The binder, an antibody Fv, covered a stretch of β-sheet on the HPr domain of the multiphosphoryl transfer protein from Escherichia coli O157:H7, together with the domain's N-terminus, a neighboring loop and one side of a helix.

Target sequence: VLSAEFVVRNEHGLHARPGTMLVNTIKQFNSDITVTNLDGTGKPANGRSLMKVVALGVKKGHRLRFTAQGADAEQALKAIGDAIAAGLGEG

Starting binder: VH: QVQLVQSGAEVKKPGASVKVSCKASGYTFESYDIHWVRQAPGQGLEWMGYIYPGNGKTKYHQNFKDRVTMTRDTSISTAYMELSRLRSDDTAVYYCARLEKSVGEKPDESYWGQGTTVTVSS VL: DIVMSQSPSSLSASVGDRVTITCKSSQSLLSSIFKINFLAWYQQKPGKSPKLLIYWADKRESGVPDRFSGSGSGTDFTLTISSLQPEDFATYYCQQSRNGYTFGQGTKLEIK

A model of the two together, with the target as the first chain:
């Protein structure tokens, strides 16, 4: 798979609102995408599932690892990184 | 530290199958591809494919697609490569490895298992 | 499949020599989005696992001596050893990771 790591800098982590923004970004792409909280359990979650993404327990400063497999994987990871850098609607 | 520890040497007859294991430690097994690479005596490195342990999805090199099966057991952090219908030219050292480099803020390291010698002879 | 071709297949050199090995891919390895080339160089000594030297065409892996450098973009890539040391006699492989993880056929570097 293609993979990328990004740091979440949202003051209250990846709760339902920024979680929704992240999932909606992922849903724009056809690639199969997982997300892992490297500072949490480390288990990957389905990036299209808001419930699973919020359950990752992401806090400010946590590192997320994304994997993408599909024809648009590079575009997907770029968009995810940009969305995280922009604050996922909390900017 | 990250380690990939493989099962021991195998001797097989033509037509048989071999299943090599690769036990991972020191990192989150589910999050990183496990690649299989082989090397016949005196020959170069040959990439066979990978498995993503998080969901079990695989990508195989076309040369092995109809004979190789890659699986994993996440409860024991172990990946498996099974090669069927063995021929004498399948005699090689088989490696498991983490080969990917993540883009973004911090690239990963690469790691190789110690290799498993498989000998196929009549 | 992306085919990787290395040149030369073998090379004899003396300690202190500058050595250049080339690698060509059948398709571009450049990501226009991330501005990196999905190309790595490995060193392998007899009886040992391969060791990563260079990733993304020109980035040195941690612990790899400065005499190893990589260059190139797109389809044409070069590994350079600026002053050959006795421990550098080995086989060298390029490897693409843009689609699958295929290796070049290898370049055996022998003592002259």
């Amino acid at each position: 798979v293609l993979s990328a790591e990004f740091v979440v800098r949202n003051e209250h982590g990846l709760h339902a609102r920024p979680g929704t923004m992240l999932v909606n970004t992922i849903k724009q792409f056809n690639s199969d995408i997982t997300v892992t909280n490297l500072d949490g359990t480390g288990k990957p979650a389905n990036g299209r599932s808001l419930m699973k993404v919020v359950a990752l327990g992401v806090k400010k400063g946590h590192r997320l690892r994304f994997t993408a497999q599909g024809a648009d994987a590079e575009q997907a990871l770029k968009a995810i990184g940009d969305a995280i850098a922009a604050g996922l609607g909390e900017g | 530290q990250v380690q990939l520890v493989q099962s021991g040497a195998e001797v097989k007859k033509p037509g048989a199958s071999v299943k090599v294991s690769c036990k991972a430690s020191g990192y989150t097994f589910e999050s990183y591809d496990i690649h299989w690479v082989r090397q016949a005596p005196g020959q170069g490195l040959e990439w066979m494919g990978y498995i993503y342990p998080g969901n079990g999805k695989t990508k195989y090199h076309q040369n092995f697609k109809d004979r190789v099966t890659m699986t994993r057991d996440t409860s024991i952090s172990t990946a498996y490569m099974e090669l069927s219908r063995l021929r004498s030219d399948d005699t090689a050292v088989y490696y498991c490895a983490r080969l990917e480099k993540s883009v973004g803020e911090k690239p990963d390291e690469s790691y190789w298992g110690q290799g498993t010698t498989v000998t196929v002879s009549s | 499949d992306i085919v990787m071709s290395q040149s030369p297949s073998s090379l004899s050199a003396s300690v202190g020599d500058r050595v250049t090995i080339t690698c060509k891919s059948s398709q571009s390895l450049l990501s226009s989005i991330f501005k990196i080339n999905f190309l790595a160089w490995y060193q392998q000594k007899p009886g040992k696992s391969p060791k990563l030297l260079i990733y993304w065409a020109d980035k040195r892996e941690s612990g790899v001596p400065d005499r190893f450098s990589g260059s190139g973009s797109g389809t044409d890539f070069t590994l350079t050893i600026s002053s050959l040391q006795p421990e550098d006699f080995a086989t060298y492989y390029c490897q693409q990771s843009r689609n699958g993880y295929t290796f070049g056929q290898g370049t055996k570097l022998e003592i002259k």

All structures here were modeled, and every effect on binding is a prediction drawn from them, not a measurement. Residues are numbered sequentially along each chain, not by an antibody convention. Each mutant was built on the incumbent, the best design up to that point, and compared with it.

## Mutant 1: heavy-chain 50

Heavy-chain Y50->L replaced a CDR-H2 tyrosine that lay against target V1 and hydrogen-bonded to its backbone. What followed for predicted binding was no net effect, and the starting design remained the incumbent. Leucine made no lasting contact, which suggests that the tyrosine's hold on the N-terminus contributed little.

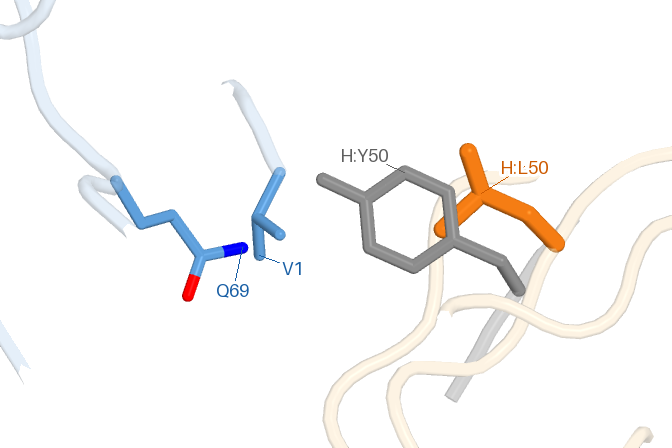
Heavy-chain Y50->L is shown with the old side chain gray, the new one orange, and target V1 and Q69 blue. These views use one predicted model apiece and draw its polar contacts as dashes; the text follows the consensus of the predictions, so the two can differ.

## Mutant 2: heavy-chain 32

Heavy-chain Y32->W enlarged a CDR-H1 ring that rested on target R65. Per the model, this probably did not alter affinity, and it was not kept. Tryptophan rested on the same arginine, so either aromatic ring seemed adequate.

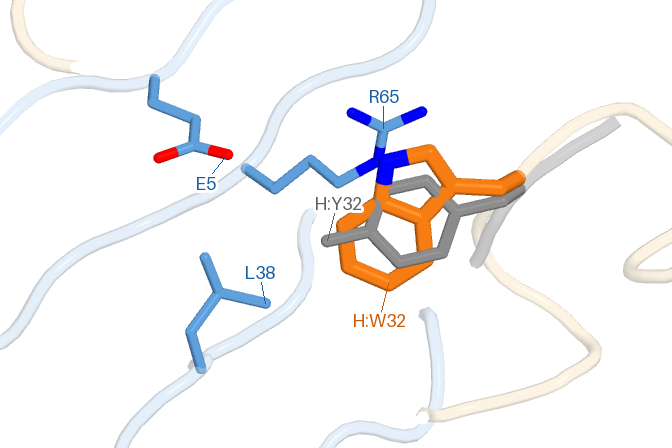
Heavy-chain Y32->W is shown with target E5, L38 and R65.

## Mutant 3: heavy-chain 106

Heavy-chain K106->R changed a CDR-H3 lysine that only grazed target E5 and R63. The mutation neither helped nor hurt computed binding, and the incumbent stayed. Arginine formed a salt bridge with E5 but also lay against the positively charged R63, so attraction and repulsion may have canceled.

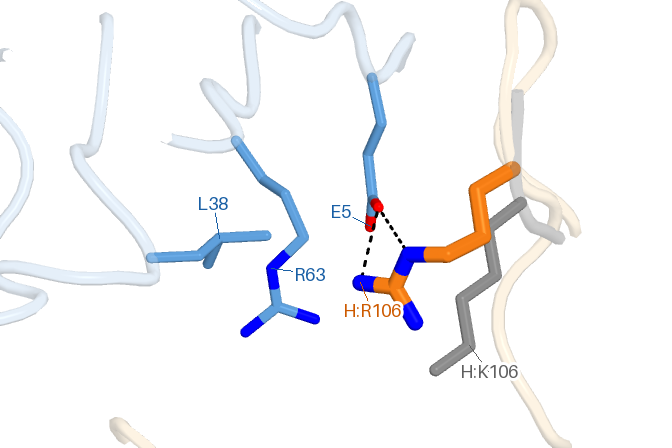
Heavy-chain K106->R is shown with target E5, L38 and R63.

## Mutant 4: light-chain 31 and 38

Light-chain S31->H/F38->V altered CDR-L1, where the serine hydrogen-bonded to target E74 and the phenylalanine touched target L2. In this variant, the binder's predicted hold was weaker, and the pair was dropped.

Histidine preserved the bond to E74, whereas valine no longer reached L2. Lost hydrophobic packing is a plausible cause, although heavy-chain contacts also shifted and neither mutation was tested alone.

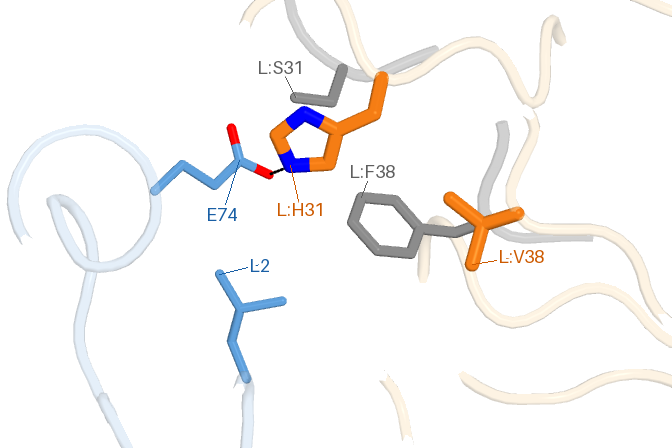
Light-chain S31->H/F38->V is shown with target L2 and E74.

## Mutant 5: heavy-chain 31 and 101

Next came heavy-chain S31->T/K101->I. The serine hydrogen-bonded to target T36, to the backbone of G42 and, through its own backbone, to R65; the lysine had no stable partner. Introducing the pair raised predicted affinity, making this mutant the incumbent.

Threonine gave up G42 but both hydrogen-bonded to and packed against T36 and R65. Its extra methyl group may have improved the fit against the sheet. Isoleucine made no lasting contact in this model, but the credit could not be divided between the mutations.

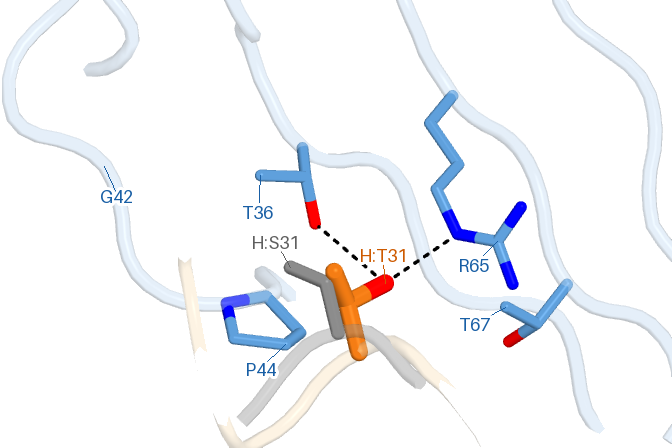
Heavy-chain S31->T is shown with target T36, G42 and R65.

## Mutant 6: heavy-chain 31 and 33

Heavy-chain T31->I/D33->G removed the hydroxyl bonded to target T36 and R65, along with an aspartate that touched target V1 and bonded to its backbone. The predicted result was no net change, so neither was kept.

Isoleucine packed against target T36, P44 and R65, while glycine lost hold of V1. Added nonpolar contact may have offset the missing hydrogen bonds.

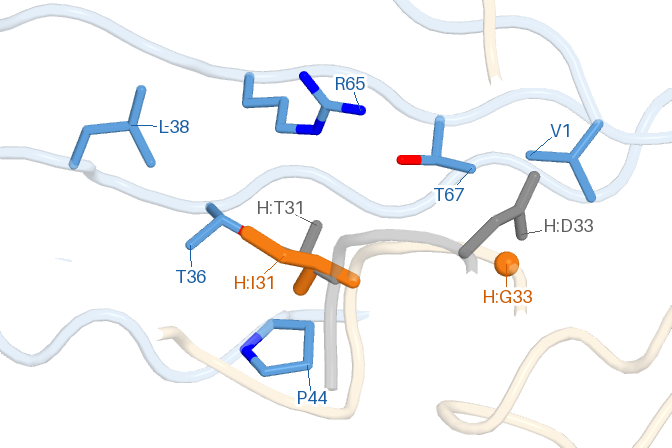
Heavy-chain T31->I/D33->G is shown with target V1, T36, P44 and R65.

## Mutant 7: heavy-chain 30 and 31

Heavy-chain E30->L/T31->I replaced the same threonine and a glutamate that touched target P44 and formed a salt bridge with K43. According to the model, affinity was probably unaltered, and the incumbent stood.

Leucine retained only the P44 contact, and isoleucine again covered T36, P44 and R65. The salt bridge appeared dispensable, and isoleucine, β-branched like threonine, again seemed an acceptable substitute.

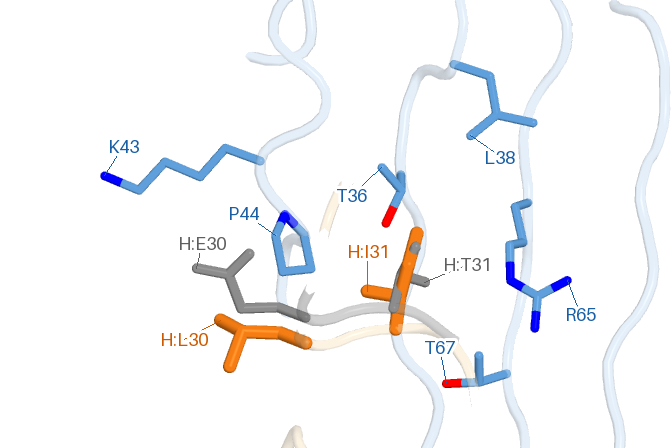
Heavy-chain E30->L/T31->I is shown with target T36, K43, P44 and R65.

## Mutant 8: heavy-chain 31

Heavy-chain T31->D put a negative charge where threonine met target T36 and R65. It slightly hurt computed binding and was set aside.

Aspartate kept a hydrogen bond to T36 and gained a salt bridge with R65. A charged group must shed water to enter an interface, and the new pairing may not have repaid that cost.

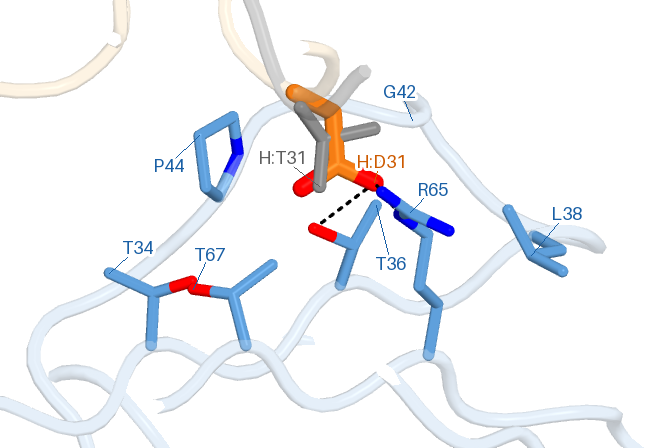
Heavy-chain T31->D is shown with target T34, T36 and R65.

## Mutant 9: heavy-chain 31 and 108

Heavy-chain T31->E/D108->P exchanged the threonine on target T36 and R65 and a CDR-H3 aspartate lying near target E5. This variant's modeled hold was slightly stronger, and it became the incumbent.

Glutamate formed a salt bridge with R65 but lost the hydrogen bond to T36. Proline had no regular target contact, yet it removed a negative charge from beside E5 and may have stiffened the loop. This comparison alone could not show which mutation helped.

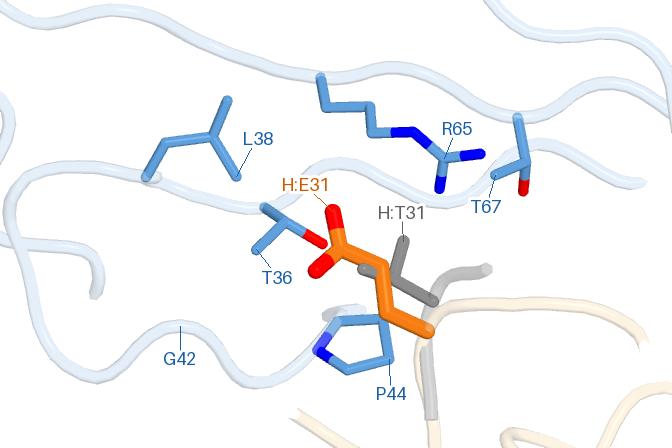
Heavy-chain T31->E is shown with target T36, P44 and R65.

## Mutant 10: heavy-chain 103 and light-chain 31

In heavy-chain V103->I/light-chain S31->N, the original valine paired backbone to backbone with target S3, and the serine bonded to target E74. Introducing both lowered predicted affinity sharply, and they were discarded.

Both bonds survived, and isoleucine added packing against target L2, A4 and L77. Some contacts slipped elsewhere, but nothing clearly explained so large a loss or identified the mutation responsible.

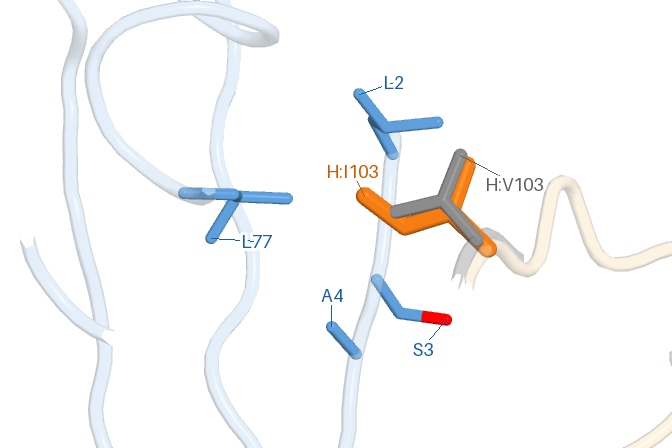
Heavy-chain V103->I is shown with target L2, S3, A4 and L77.

## Mutant 11: light-chain 33 and 38

Light-chain I33->N/F38->N replaced an isoleucine lying along target E74, Q75 and K78 and a phenylalanine touching L2 and E74. What followed was a large predicted impairment, leaving the incumbent in place.

Light-chain N33 still met E74 and K78, but N38 lost steady contact. Small polar amides probably covered the leucine and the helix's side-chain carbons poorly. As in mutant 4, a decline accompanied removal of the phenylalanine.

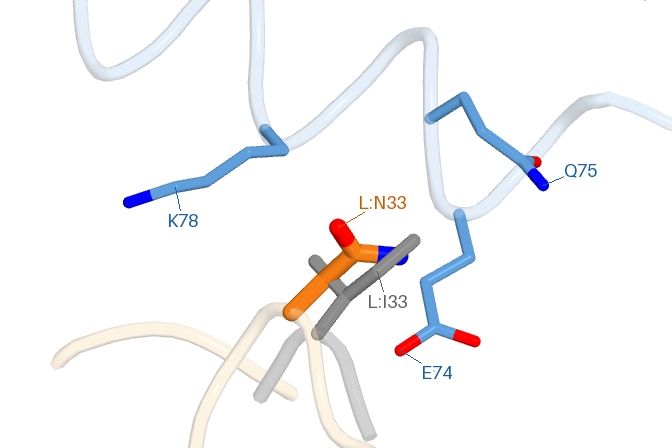
Light-chain I33->N is shown with target E74, Q75 and K78.

## Mutant 12: heavy-chain 31

Heavy-chain E31->T restored threonine in place of the glutamate that touched target T36 and paired with the charge of R65. Per the model, this probably boosted affinity, and the mutant became the incumbent.

The side-chain hydrogen bonds to T36 and R65 returned. As mutant 8 had suggested, a neutral, branched residue seemed to suit this site better than an acid. The design now differed from mutant 5 only by heavy-chain D108->P, so the successive gains implied that this mutation was itself favorable.

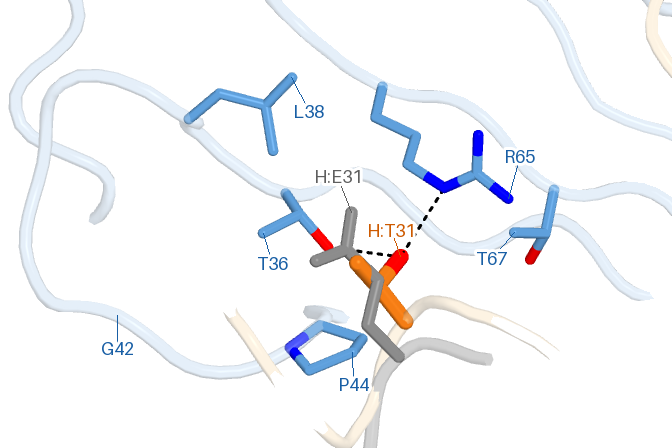
Heavy-chain E31->T is shown with target T36, P44 and R65.

## Mutant 13: heavy-chain 28 and 106

Heavy-chain T28->N/K106->A changed a threonine that brushed target T36 and G42 and a lysine now resting on target E5. The pair hurt computed binding and was not carried forward.

Asparagine bonded to the backbone of target T41 and touched G42, while alanine still met E5. Heavy-chain T31, however, lost its side-chain bonds to T36 and R65, so the new loop contact may have drawn CDR-H1 out of position.

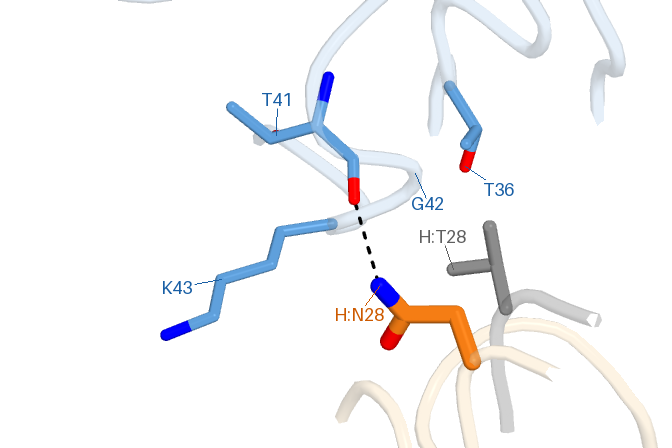
Heavy-chain T28->N is shown with target T36, T41, G42 and K43.

## Mutant 14: heavy-chain 106 and light-chain 33

Heavy-chain K106->A/light-chain I33->T shortened the lysine on target E5 and replaced the isoleucine on target E74, Q75 and K78. The binder's predicted hold was essentially unchanged, and the incumbent remained.

Alanine kept E5, threonine kept E74 and K78, and heavy-chain E105 gained contacts along the target's first strand. Tolerance here pointed tentatively to heavy-chain T28->N as the liability in mutant 13, and to light-chain F38->N in mutant 11.

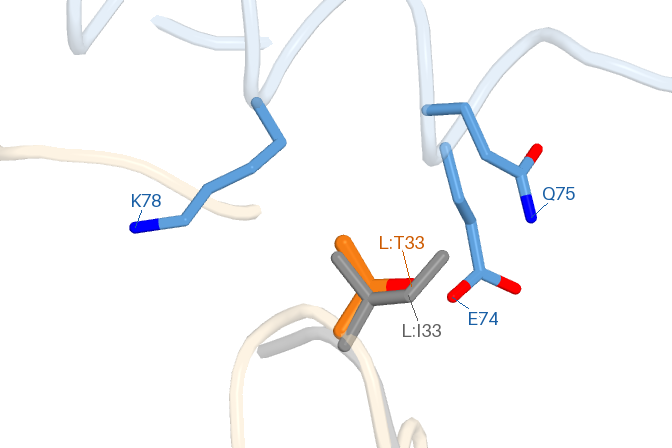
Light-chain I33->T is shown with target E74, Q75 and K78.

## Mutant 15: heavy-chain 102

Heavy-chain S102->Q lengthened a residue that scarcely reached target S3. Introducing it kept predicted affinity about level, and it was not adopted. Glutamine hydrogen-bonded to S3, but heavy-chain T31 lost bonds to target T36 and R65, perhaps an even trade.

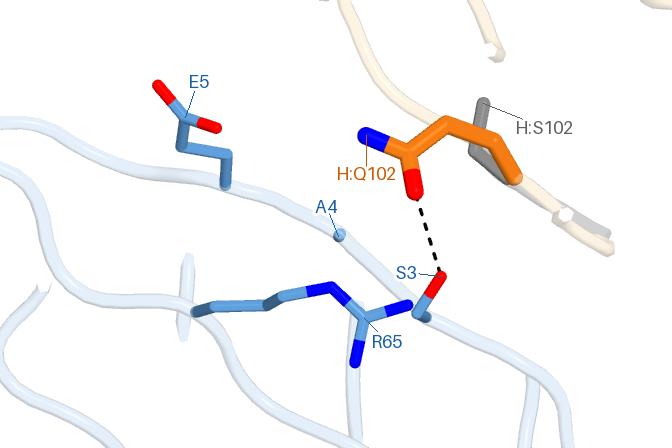
Heavy-chain S102->Q is shown with target S3, A4, E5 and R65.

## Mutant 16: heavy-chain 103

Heavy-chain V103->Y placed a large ring where valine touched target L77 and paired with the backbone of S3. The predicted consequence was impaired binding, so valine stayed.

Tyrosine reached target A4, F6 and K78 and added a backbone bond to E5, but heavy-chain I101 lost contacts it had by then acquired with target V1, L2 and S3. Extra bulk may have shifted CDR-H3, a reading also compatible with mutant 10.

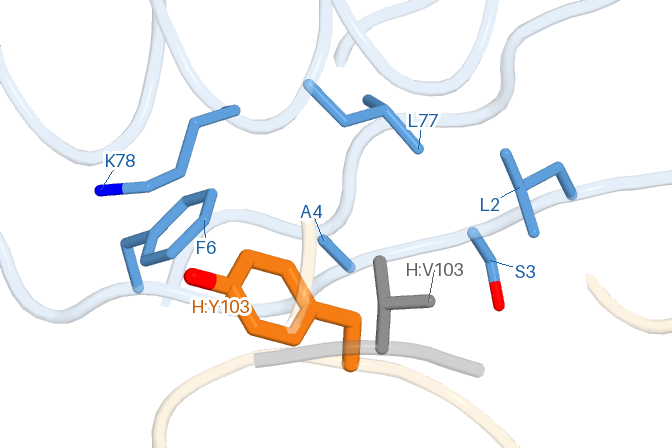
Heavy-chain V103->Y is shown with target S3, A4, F6, L77 and K78.

## What the predictions favored

The best design overall was mutant 12, carrying heavy-chain S31->T/K101->I/D108->P, and it was predicted to bind far better than the start.

Final binder: VH: QVQLVQSGAEVKKPGASVKVSCKASGYTFETYDIHWVRQAPGQGLEWMGYIYPGNGKTKYHQNFKDRVTMTRDTSISTAYMELSRLRSDDTAVYYCARLEISVGEKPPESYWGQGTTVTVSS VL: DIVMSQSPSSLSASVGDRVTITCKSSQSLLSSIFKINFLAWYQQKPGKSPKLLIYWADKRESGVPDRFSGSGSGTDFTLTISSLQPEDFATYYCQQSRNGYTFGQGTKLEIK

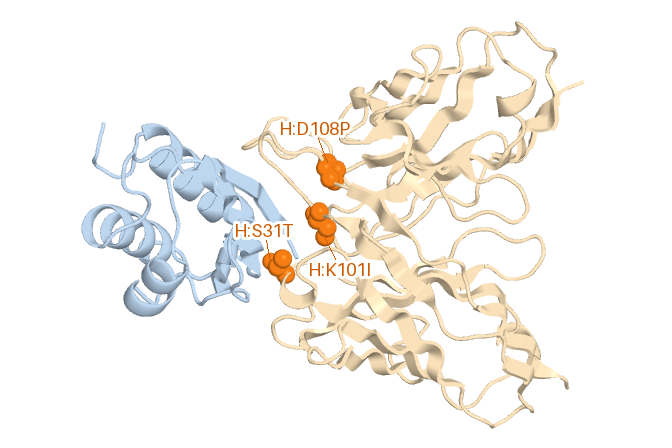
The final complex is shown with the target pale blue, the binder pale orange, and side chains differing from the start as orange spheres.

On the sheet, the predictions favored a neutral, β-branched residue at heavy-chain 31 against target T36 and R65, with heavy-chain Y32 and E100 supplying a ring and a countercharge for that arginine. Along the N-terminal strand, they favored a CDR-H3 whose I101 and V103 paired with the backbone of target S3 and offered hydrophobic side chains, with proline in place of aspartate at heavy-chain 108. At the helix, the preferred design laid light-chain I33 and F34 across target E74 and K78 and engaged E74 through light-chain S31 and R98, while aromatic light-chain F38 covered nearby target L2.

The predictions argued against acids at heavy-chain 31 and extra bulk at heavy-chain 103. Less directly, through paired mutations, they also disfavored asparagine at heavy-chain 28 and loss of the ring at light-chain 38. Added salt bridges or hydrogen bonds often brought no predicted gain, especially when existing contacts gave way.